# Reading the interface between a nanobody and an InsJ-like protein

The target was an insertion element IS150 protein InsJ-like helix-turn-helix domain-containing protein from Cyanophyceae.

Target sequence: MSGILKIEISESEEQLRKLLKQVHEPLAKERIQVLFWIKTKQAETVNHLATLIGRHRTTGSRWLSQYRSKGLNSLLEIGKSSGRTKAIA

Starting nanobody (numbered sequentially along the chain, like the target): QVQLQESGGGLVQAGGSLRLSCAASGYTGILRYMGWYRQAPGKEREFVAAINSGGSTSYADSVKGRFTISRDNAKNTVYLQMNSLKPEDTAVYYCAALSRESLGEFYWGQGTQVTVSS

This is the structural model for those sequences.
């Protein structure tokens, strides 16, 4: 089942466009692209989003979970730590 | 600049089939995403089907089992085989694409009309 995206994006379409132009770090930019596609209704389901980003479906879901719990700024910094506590060894 | 040209639309009776094509030009690489959206009169444009450069596909629930998307990467061309057409499939069908360089905005074609009569 493709799962309909039901997340609400607090930022406006214009705010997200500005961020896309300003953010240079590739992974952070990709995460903002996800919010933009959801906000503009260009991505409608989890599987559709996976097709857009070209990654496993769980990747987009993790980013959206992070966004929902910690907000936009957490996505701008998540590239160095995913928020999963993996073995640091 | 990526340019998209749709073809294959027309008038068909319910239960019939059509095959849409969309050719991309003005881009020398493989487009990372190509897809189909549709817009019926008085409604917002809605997602139909998409395929990425790796061959992964997605479909709107309303078309699963009836529509099949495919692509020819050598030609940067995407196809939509539409079977078991219903009057509610009547819409202008737009091809959409993202290049590797795209920030978030899709490239769009001009659209091709599909009309399904009952």

All structures and binding effects described here were computed, and none was measured.

## Step 1

The nanobody replacements Leu31→Phe + Glu105→Asp were expected to enhance affinity. In CDR3, the shorter Asp105 kept the salt bridge to target Arg17 but gave up packing against target Phe36. Position 31, in CDR1, had no consistent contact before or after. Elsewhere, the binder's framework Glu44 gained a salt bridge to target Lys41. Neither replacement could be credited alone, and both entered the template, the best design so far and the basis for the next step.

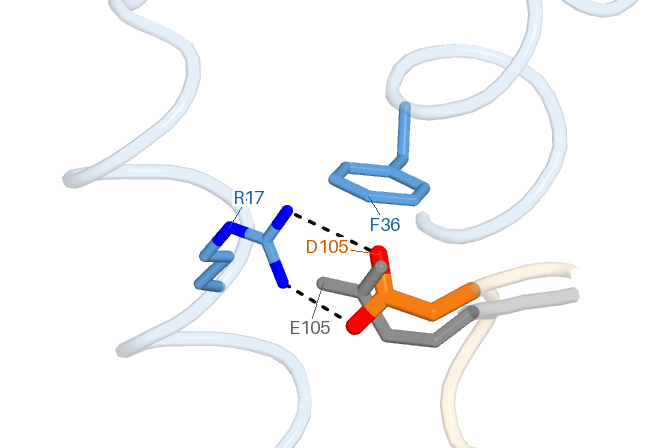
Glu105→Asp beside target Arg17 and Phe36, with the old side chain gray, the new one orange and target residues blue. The close-ups each come from a single predicted structure, whose polar contacts are dashed; some don't hold up in repeat predictions, and the text doesn't count them.

## Step 2

With Arg32→Glu + Ser58→Tyr, predicted binding was much weaker. Arg32 in CDR1 had hydrogen-bonded to the backbone of target Leu52, while Ser58 in CDR2 had bonded to target Thr51 and rested against Asn47. The variant could not be placed reliably, so charge reversal and crowding by the tyrosine ring were only possible causes. The template stayed unchanged.

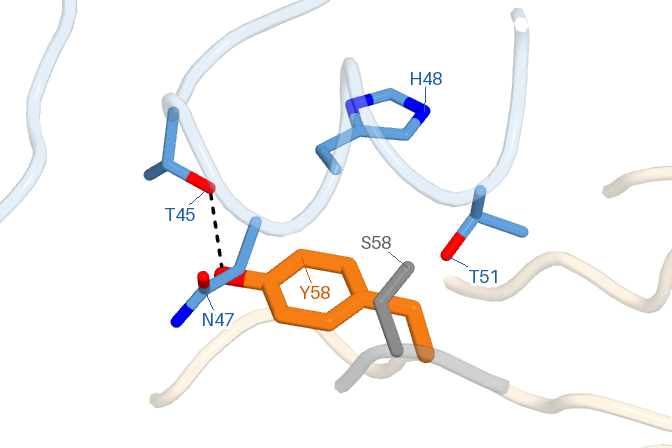
Ser58→Tyr with target Thr45, Asn47, His48 and Thr51.

## Step 3

Arg32→Tyr + Asp105→Glu was predicted to diminish binding sharply and was discarded. Tyr32 leaned on target Leu52 without arginine's hydrogen bond. Glu105 kept the salt bridge and reached target Phe36 again, but binder Leu103 lost its contacts with target Leu20, Lys21 and Gln33. The recovered packing apparently did not make up for those losses.

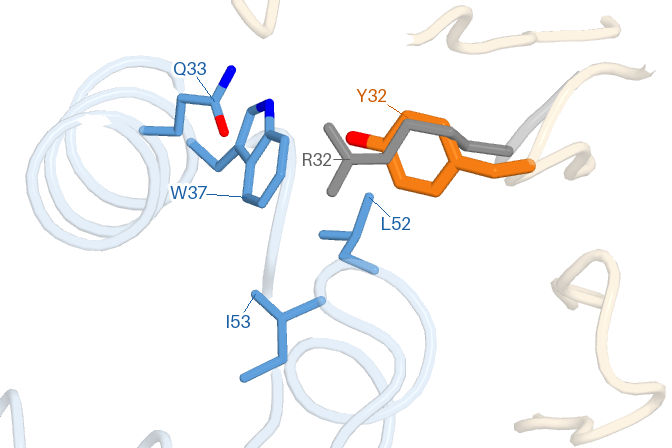
Arg32→Tyr among target Gln33, Trp37, Leu52 and Ile53.

## Step 4

The predicted effect of Tyr33→Met + Phe106→Glu was strongly negative, and the template stood. Tyr33 in CDR1 had hydrogen-bonded to target His48 and covered His48, Thr51 and Leu52. Phe106 in CDR3 had lain against target Gln42 and Leu52. No dependable complex emerged, plausibly because two interface rings were removed and a charge was introduced beside a nonpolar side chain.

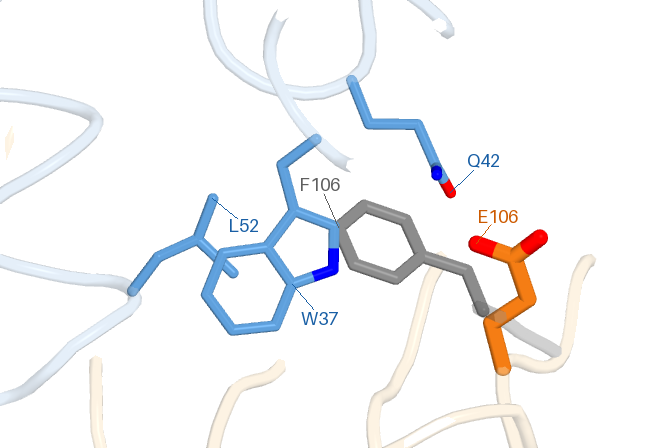
Phe106→Glu, laid onto the template's pose, near target Trp37, Gln42 and Leu52.

## Step 5

Ile51→Ser + Asn52→Ser + Gly104→Ala was expected to reduce affinity and was not kept. In CDR2, position 51 remained marginal, but Ser52 lost asparagine's packing and hydrogen bond to the backbone of target Thr51, perhaps for lack of reach. In CDR3, Ala104 kept its backbone bond to target Trp37 and added contact with Phe36. The binder also lost its salt bridge to target Lys41 and the packing of Leu103 against target Leu20.

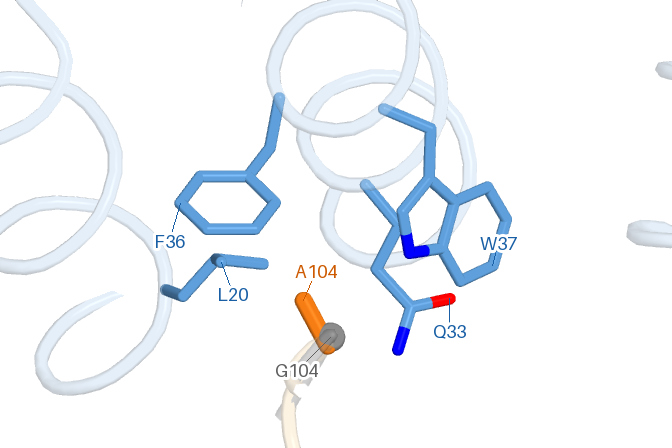
Gly104→Ala with target Leu20, Gln33, Phe36 and Trp37.

## Step 6

The CDR3 replacements Ser102→Asp + Leu103→Lys + Phe106→Met were expected to hurt considerably and were dropped. Lys103 preserved the backbone bond to target Gln33 but lost leucine's packing against Leu20 and Lys21, suggesting that a charged side chain suited this patch poorly. That may have outweighed a new contact between Asp102 and target Lys29 and a hydrogen bond from binder Arg45 to target Thr40. Met106 retained both of phenylalanine's partners.

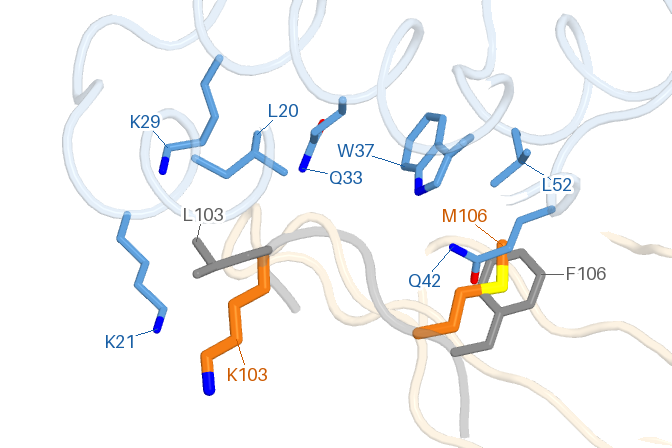
Phe106→Met + Leu103→Lys with target residues including Leu20, Lys21, Gln42 and Leu52.

## Step 7

After Gly104→Ser + Phe106→Asp, predicted binding was far weaker, so the template was retained. Gly104 had bonded through its backbone to target Trp37, and Phe106 had covered target Gln42 and Leu52. The new binding geometry was uncertain. As in step 4, the cost of stripping water from a carboxylate at position 106 was a plausible cause.

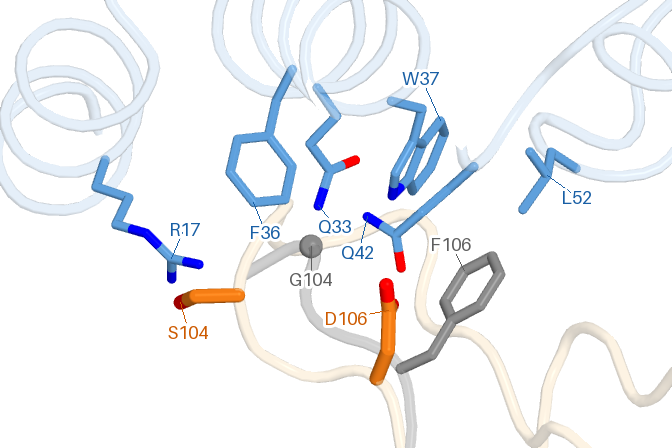
Phe106→Asp + Gly104→Ser, superimposed on the template's pose, near target Phe36, Trp37, Gln42 and Leu52.

## Step 8

Tyr33→Pro + Ile51→Leu + Gly104→Phe had a large negative predicted effect and was set aside. No trustworthy arrangement of the complex was found. Proline lacked the aromatic ring and hydroxyl with which Tyr33 had engaged target His48, and phenylalanine added bulk where glycine had bonded to target Trp37. Either seemed a likelier cause than the change at Ile51, which had only grazed target Thr51.

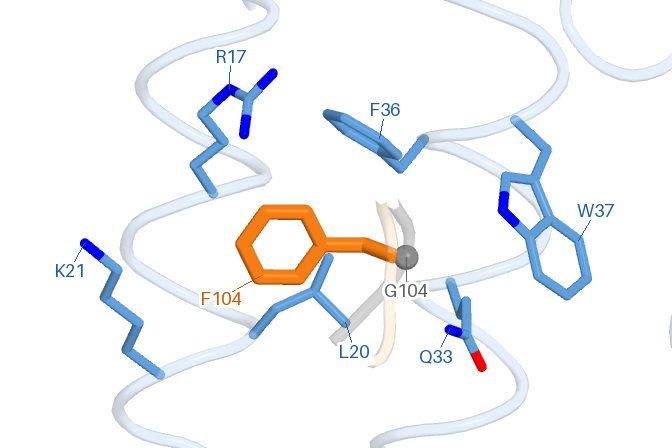
Gly104→Phe among target Arg17, Leu20, Lys21, Gln33, Phe36 and Trp37.

## Step 9

Arg32→Asn + Asp105→Glu was expected to reduce affinity greatly and was rejected. The shorter Asn32 lost the bond to target Leu52 and found no lasting partner. Glu105 contacted target Arg17 and Phe36, while binder Leu103 again lost its backbone bond to target Gln33. Step 3 had changed the same two positions, so their effects remained entangled.

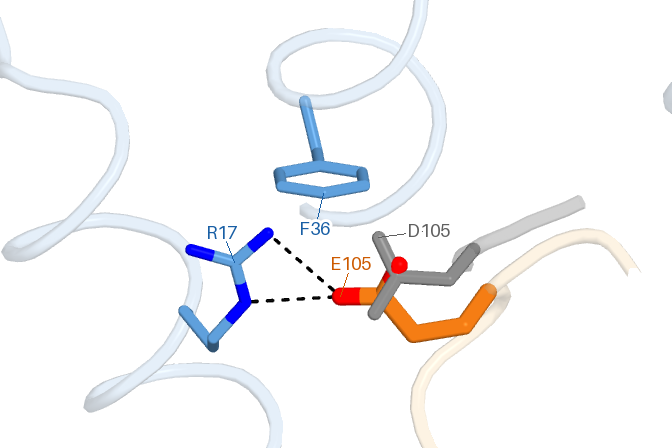
Asp105→Glu next to target Arg17 and Phe36.

## Step 10

Ser58→Ala + Phe106→Thr was predicted to diminish binding severely, leaving the template as it was. Alanine removed the hydroxyl that had bonded to target Thr51, and the short, branched threonine offered less surface to target Gln42 and Leu52. Without a reliable model of the complex, the new contacts were unknown.

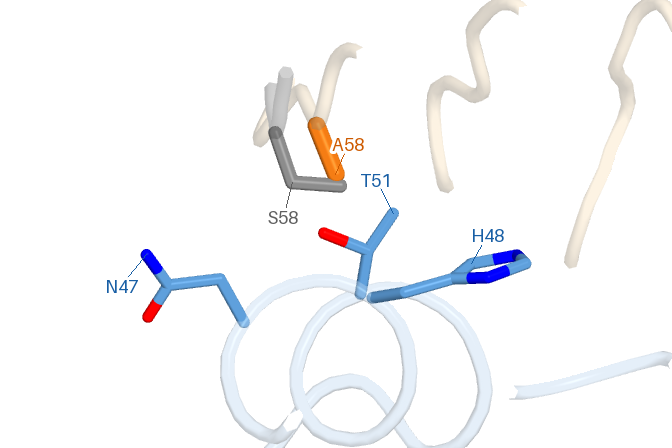
Ser58→Ala facing target Asn47, His48 and Thr51.

## Step 11

For Thr57→Gly + Leu98→Asp + Leu103→Ile, the predicted effect was markedly negative, and none was adopted. In CDR3, Asp98 almost lost contact with target Trp37, whose ring probably preferred a nonpolar neighbor. Ile103 still lay against target Leu20 and Lys21, although the backbone bond to target Gln33 passed to binder Gly104. Binder Asp105 also came near target Glu13, a potentially repulsive pairing. Position 57 in CDR2 stayed peripheral.

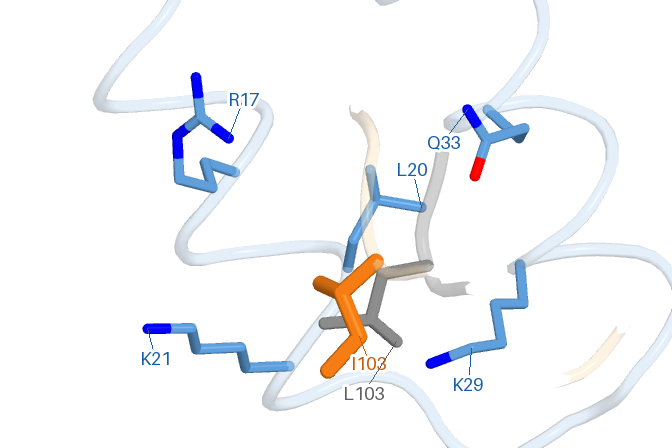
Leu103→Ile with target Arg17, Leu20, Lys21, Lys29 and Gln33.

## Step 12

Ala50→Val + Thr57→Ala + Ser58→Thr, all in CDR2, was expected to hurt badly and was discarded. Ala50 and Thr57 had brushed target Thr51, and Ser58 had hydrogen-bonded to it. Branched side chains at positions 50 and 58 may have crowded this target helix, but the variant's placement was too uncertain to tell.

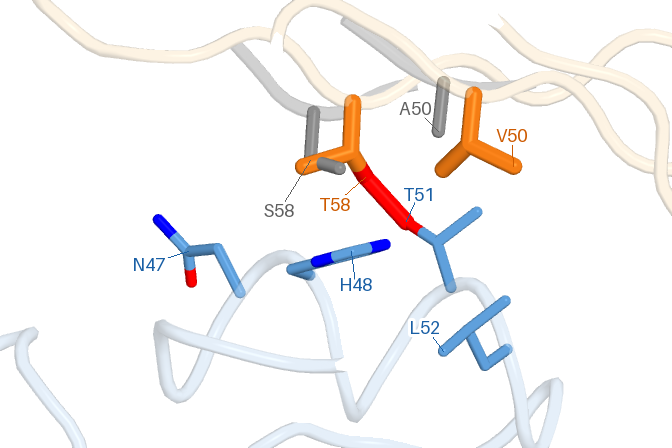
Ser58→Thr + Ala50→Val beside target Asn47, His48, Thr51 and Leu52.

## Step 13

With Arg32→Lys + Thr57→Ser + Phe106→Ile, predicted binding was substantially weaker, and the template held. Lys32 kept the positive charge but lost the bond to the backbone of target Leu52, hinting that arginine's shape mattered too. Ile106 met target Trp37 instead of Gln42 and Leu52, and binder Leu103 let go of target Leu20 and Gln33. Ser57 remained at the fringe.

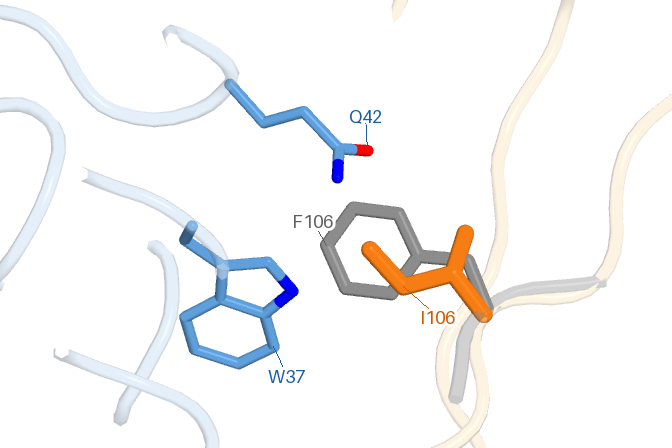
Phe106→Ile near target Trp37 and Gln42, with the old binder laid onto the new pose.

## Step 14

Ser58→Ala + Leu98→Phe + Gly104→Pro was predicted to boost binding. The larger Phe98 kept contact with target Trp37 and extended to Leu52. Pro104, lacking a backbone NH, gave up glycine's bond to target Trp37, but nestled against target Leu20 and Phe36 and bonded through its backbone to Gln33. Binder Leu103 lost its earlier packing and backbone bond, and Ala58 lost serine's bond to target Thr51.

Added nonpolar contact and a stiffer CDR3 may have outweighed these losses, though no single replacement was isolated. All three entered the template. Ala58 was thus tolerable here, which cast more suspicion on Thr106 in step 10.

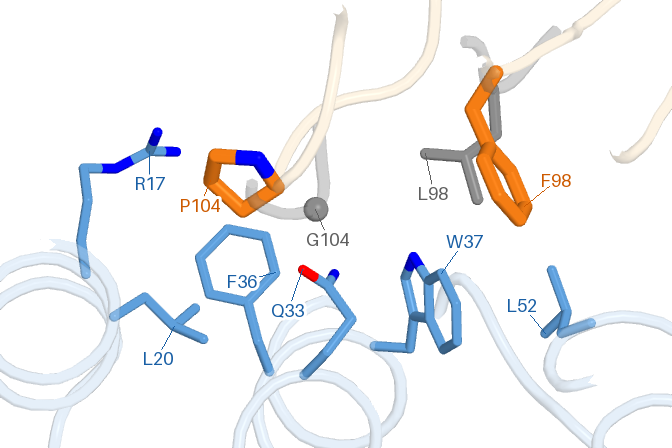
Gly104→Pro + Leu98→Phe with target Arg17, Leu20, Gln33, Phe36, Trp37 and Leu52.

## Step 15

Thr57→Pro + Pro104→Thr was expected to reduce affinity steeply and was not carried forward. Thr104 kept its contacts with target Leu20 and Gln33 and hydrogen-bonded to Arg17, but left Phe36. Binder Phe98 exchanged target Leu52 for Gln33, and binder Arg32 gained bonds to target Glu30 and Ile53. These mixed changes did not explain so large a drop. Losing rigidity at position 104, or imposing it at the peripheral position 57, may have contributed.

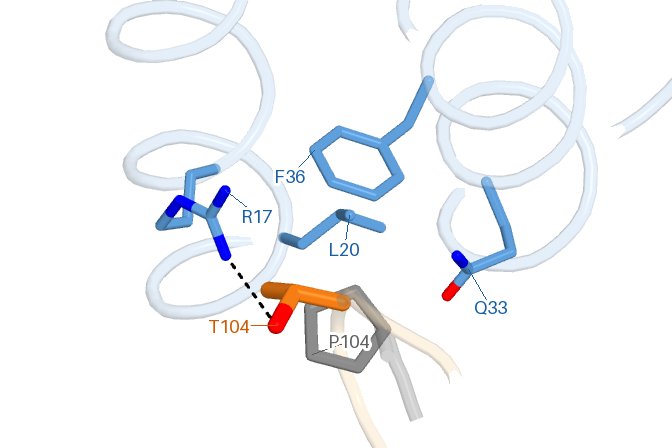
Pro104→Thr among target Arg17, Leu20, Gln33 and Phe36.

## Step 16

The predicted effect of Ser99→Asn + Phe106→Met was positive, and both joined the template. Position 99 in CDR3 had no stable target contact in either form. Met106 stayed against target Trp37 and Gln42 but released Leu52. The binder's framework Arg45 gained hydrogen bonds to the backbone of target Thr40 and Lys41, and binder Ala58 settled against target Asn47. The Thr40 bond had also accompanied Met106 in step 6, suggesting that flexible methionine let the framework approach, although Asn99 could have contributed.

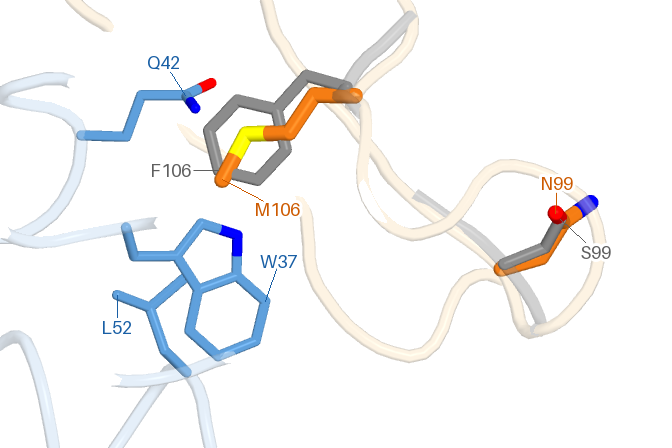
Phe106→Met + Ser99→Asn with target Trp37, Gln42 and Leu52.

## Step 17

Ala58→Val + Tyr59→Thr + Asp105→Tyr was expected to hurt greatly and was dropped. Tyr105 lay against target Arg17 and Phe36 but could not form aspartate's salt bridge, a likely cost. Val58 added contact with target Thr51, while its CDR2 neighbor at position 59 still had no firm partner. Binder Arg45 lost its bond to target Lys41, and binder Trp108 its packing against target Gln42.

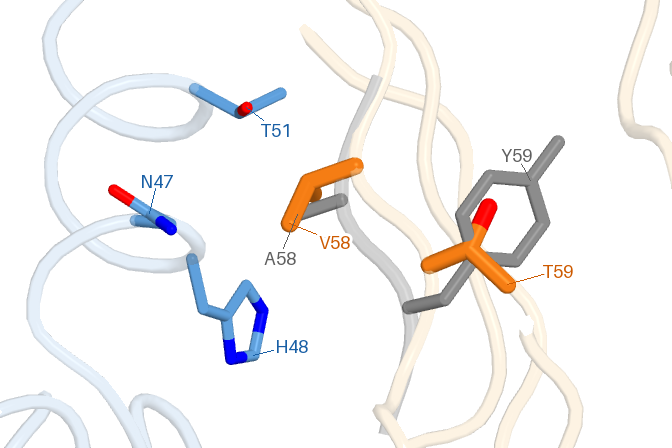
Ala58→Val + Tyr59→Thr with target Asn47, His48 and Thr51.

## Step 18

Ser53→Leu + Asp105→Thr made predicted binding much weaker, and neither was kept. Position 53 in CDR2 made no persistent contact either way. Thr105 traded the salt bridge with target Arg17 for packing against Phe36, and binder Ala58 slipped off target Asn47. Together with step 17, this suggested that packing was a poor substitute for negative charge at position 105.

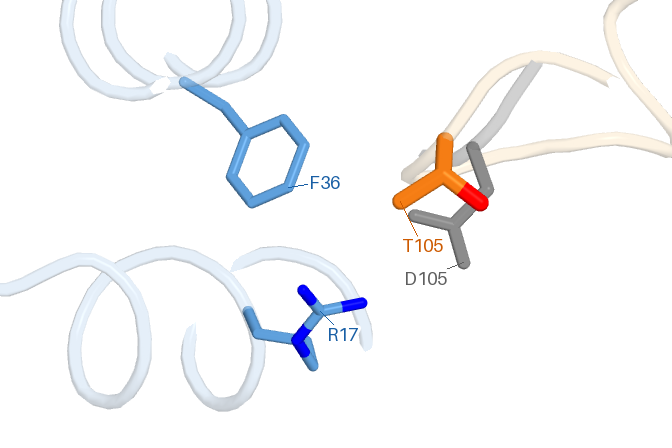
Asp105→Thr beside target Arg17 and Phe36.

## Step 19

Ala50→Ser + Ser56→Arg + Pro104→Phe was predicted to diminish binding considerably and was rejected. In CDR2, Ser50 gained a hydrogen bond to target Thr51, and Arg56 gained one to the backbone of target Arg55. Phe104 kept proline's partners and added target Lys21, while binder Met106 shifted from target Trp37 to Leu52. The richer contacts did not account for the result. As in step 15, loss of proline's restraint was one possibility.

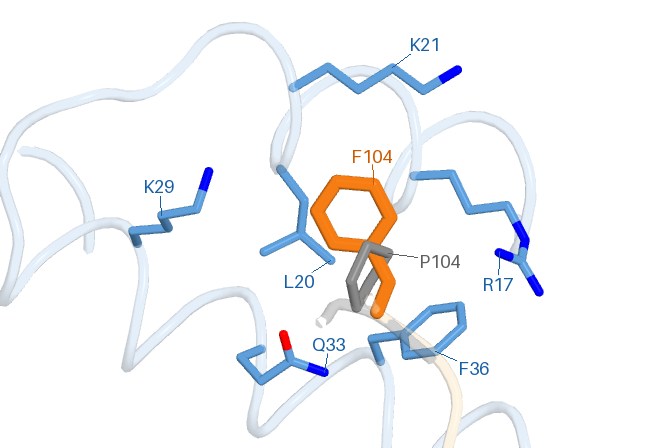
Pro104→Phe with target Arg17, Leu20, Lys21, Lys29, Gln33 and Phe36.

## What the predictions favor

The best design came from step 16 and carried Leu31→Phe + Ser58→Ala + Leu98→Phe + Ser99→Asn + Gly104→Pro + Glu105→Asp + Phe106→Met. Its interface was modelled with confidence, and its predicted binding was far stronger than that of the starting nanobody.

Final sequence: QVQLQESGGGLVQAGGSLRLSCAASGYTGIFRYMGWYRQAPGKEREFVAAINSGGSTAYADSVKGRFTISRDNAKNTVYLQMNSLKPEDTAVYYCAAFNRESLPDMYWGQGTQVTVSS

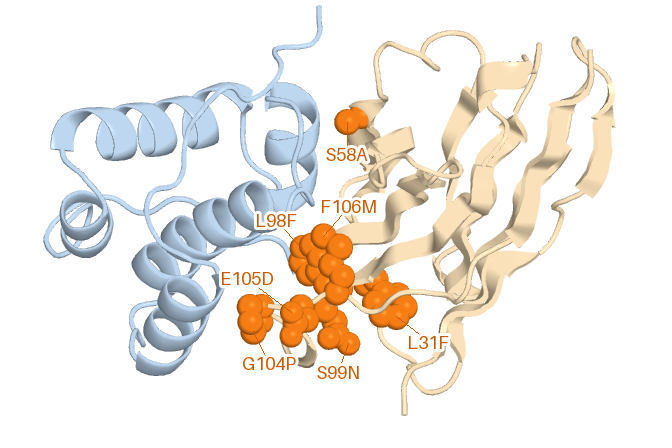
The whole final complex, with the target pale blue, the binder pale orange and side chains that differ from the start as orange spheres.

Much of the modelled interface rested on unchanged residues. Binder Tyr33, Tyr37 and Phe47 gathered around target His48, binder Asn52 held target Thr51, and binder Glu44, Arg45 and Trp108 engaged the target from Thr40 to Gln42.

The predictions favor keeping these residues, along with small side chains at binder positions 50 and 58. In CDR3 they favor a large nonpolar residue at 98 against target Trp37, proline at 104 against target Leu20 and Phe36, aspartate at 105 for target Arg17, and methionine or phenylalanine at 106 beside target Gln42.

Because replacements always came in groups, each preference is an inference. With that caution, the predictions argue against replacing binder Arg32 or Tyr33, placing charges at 98, 103 or 106, or giving up Pro104 or the salt bridge to target Arg17 in exchange for other contacts.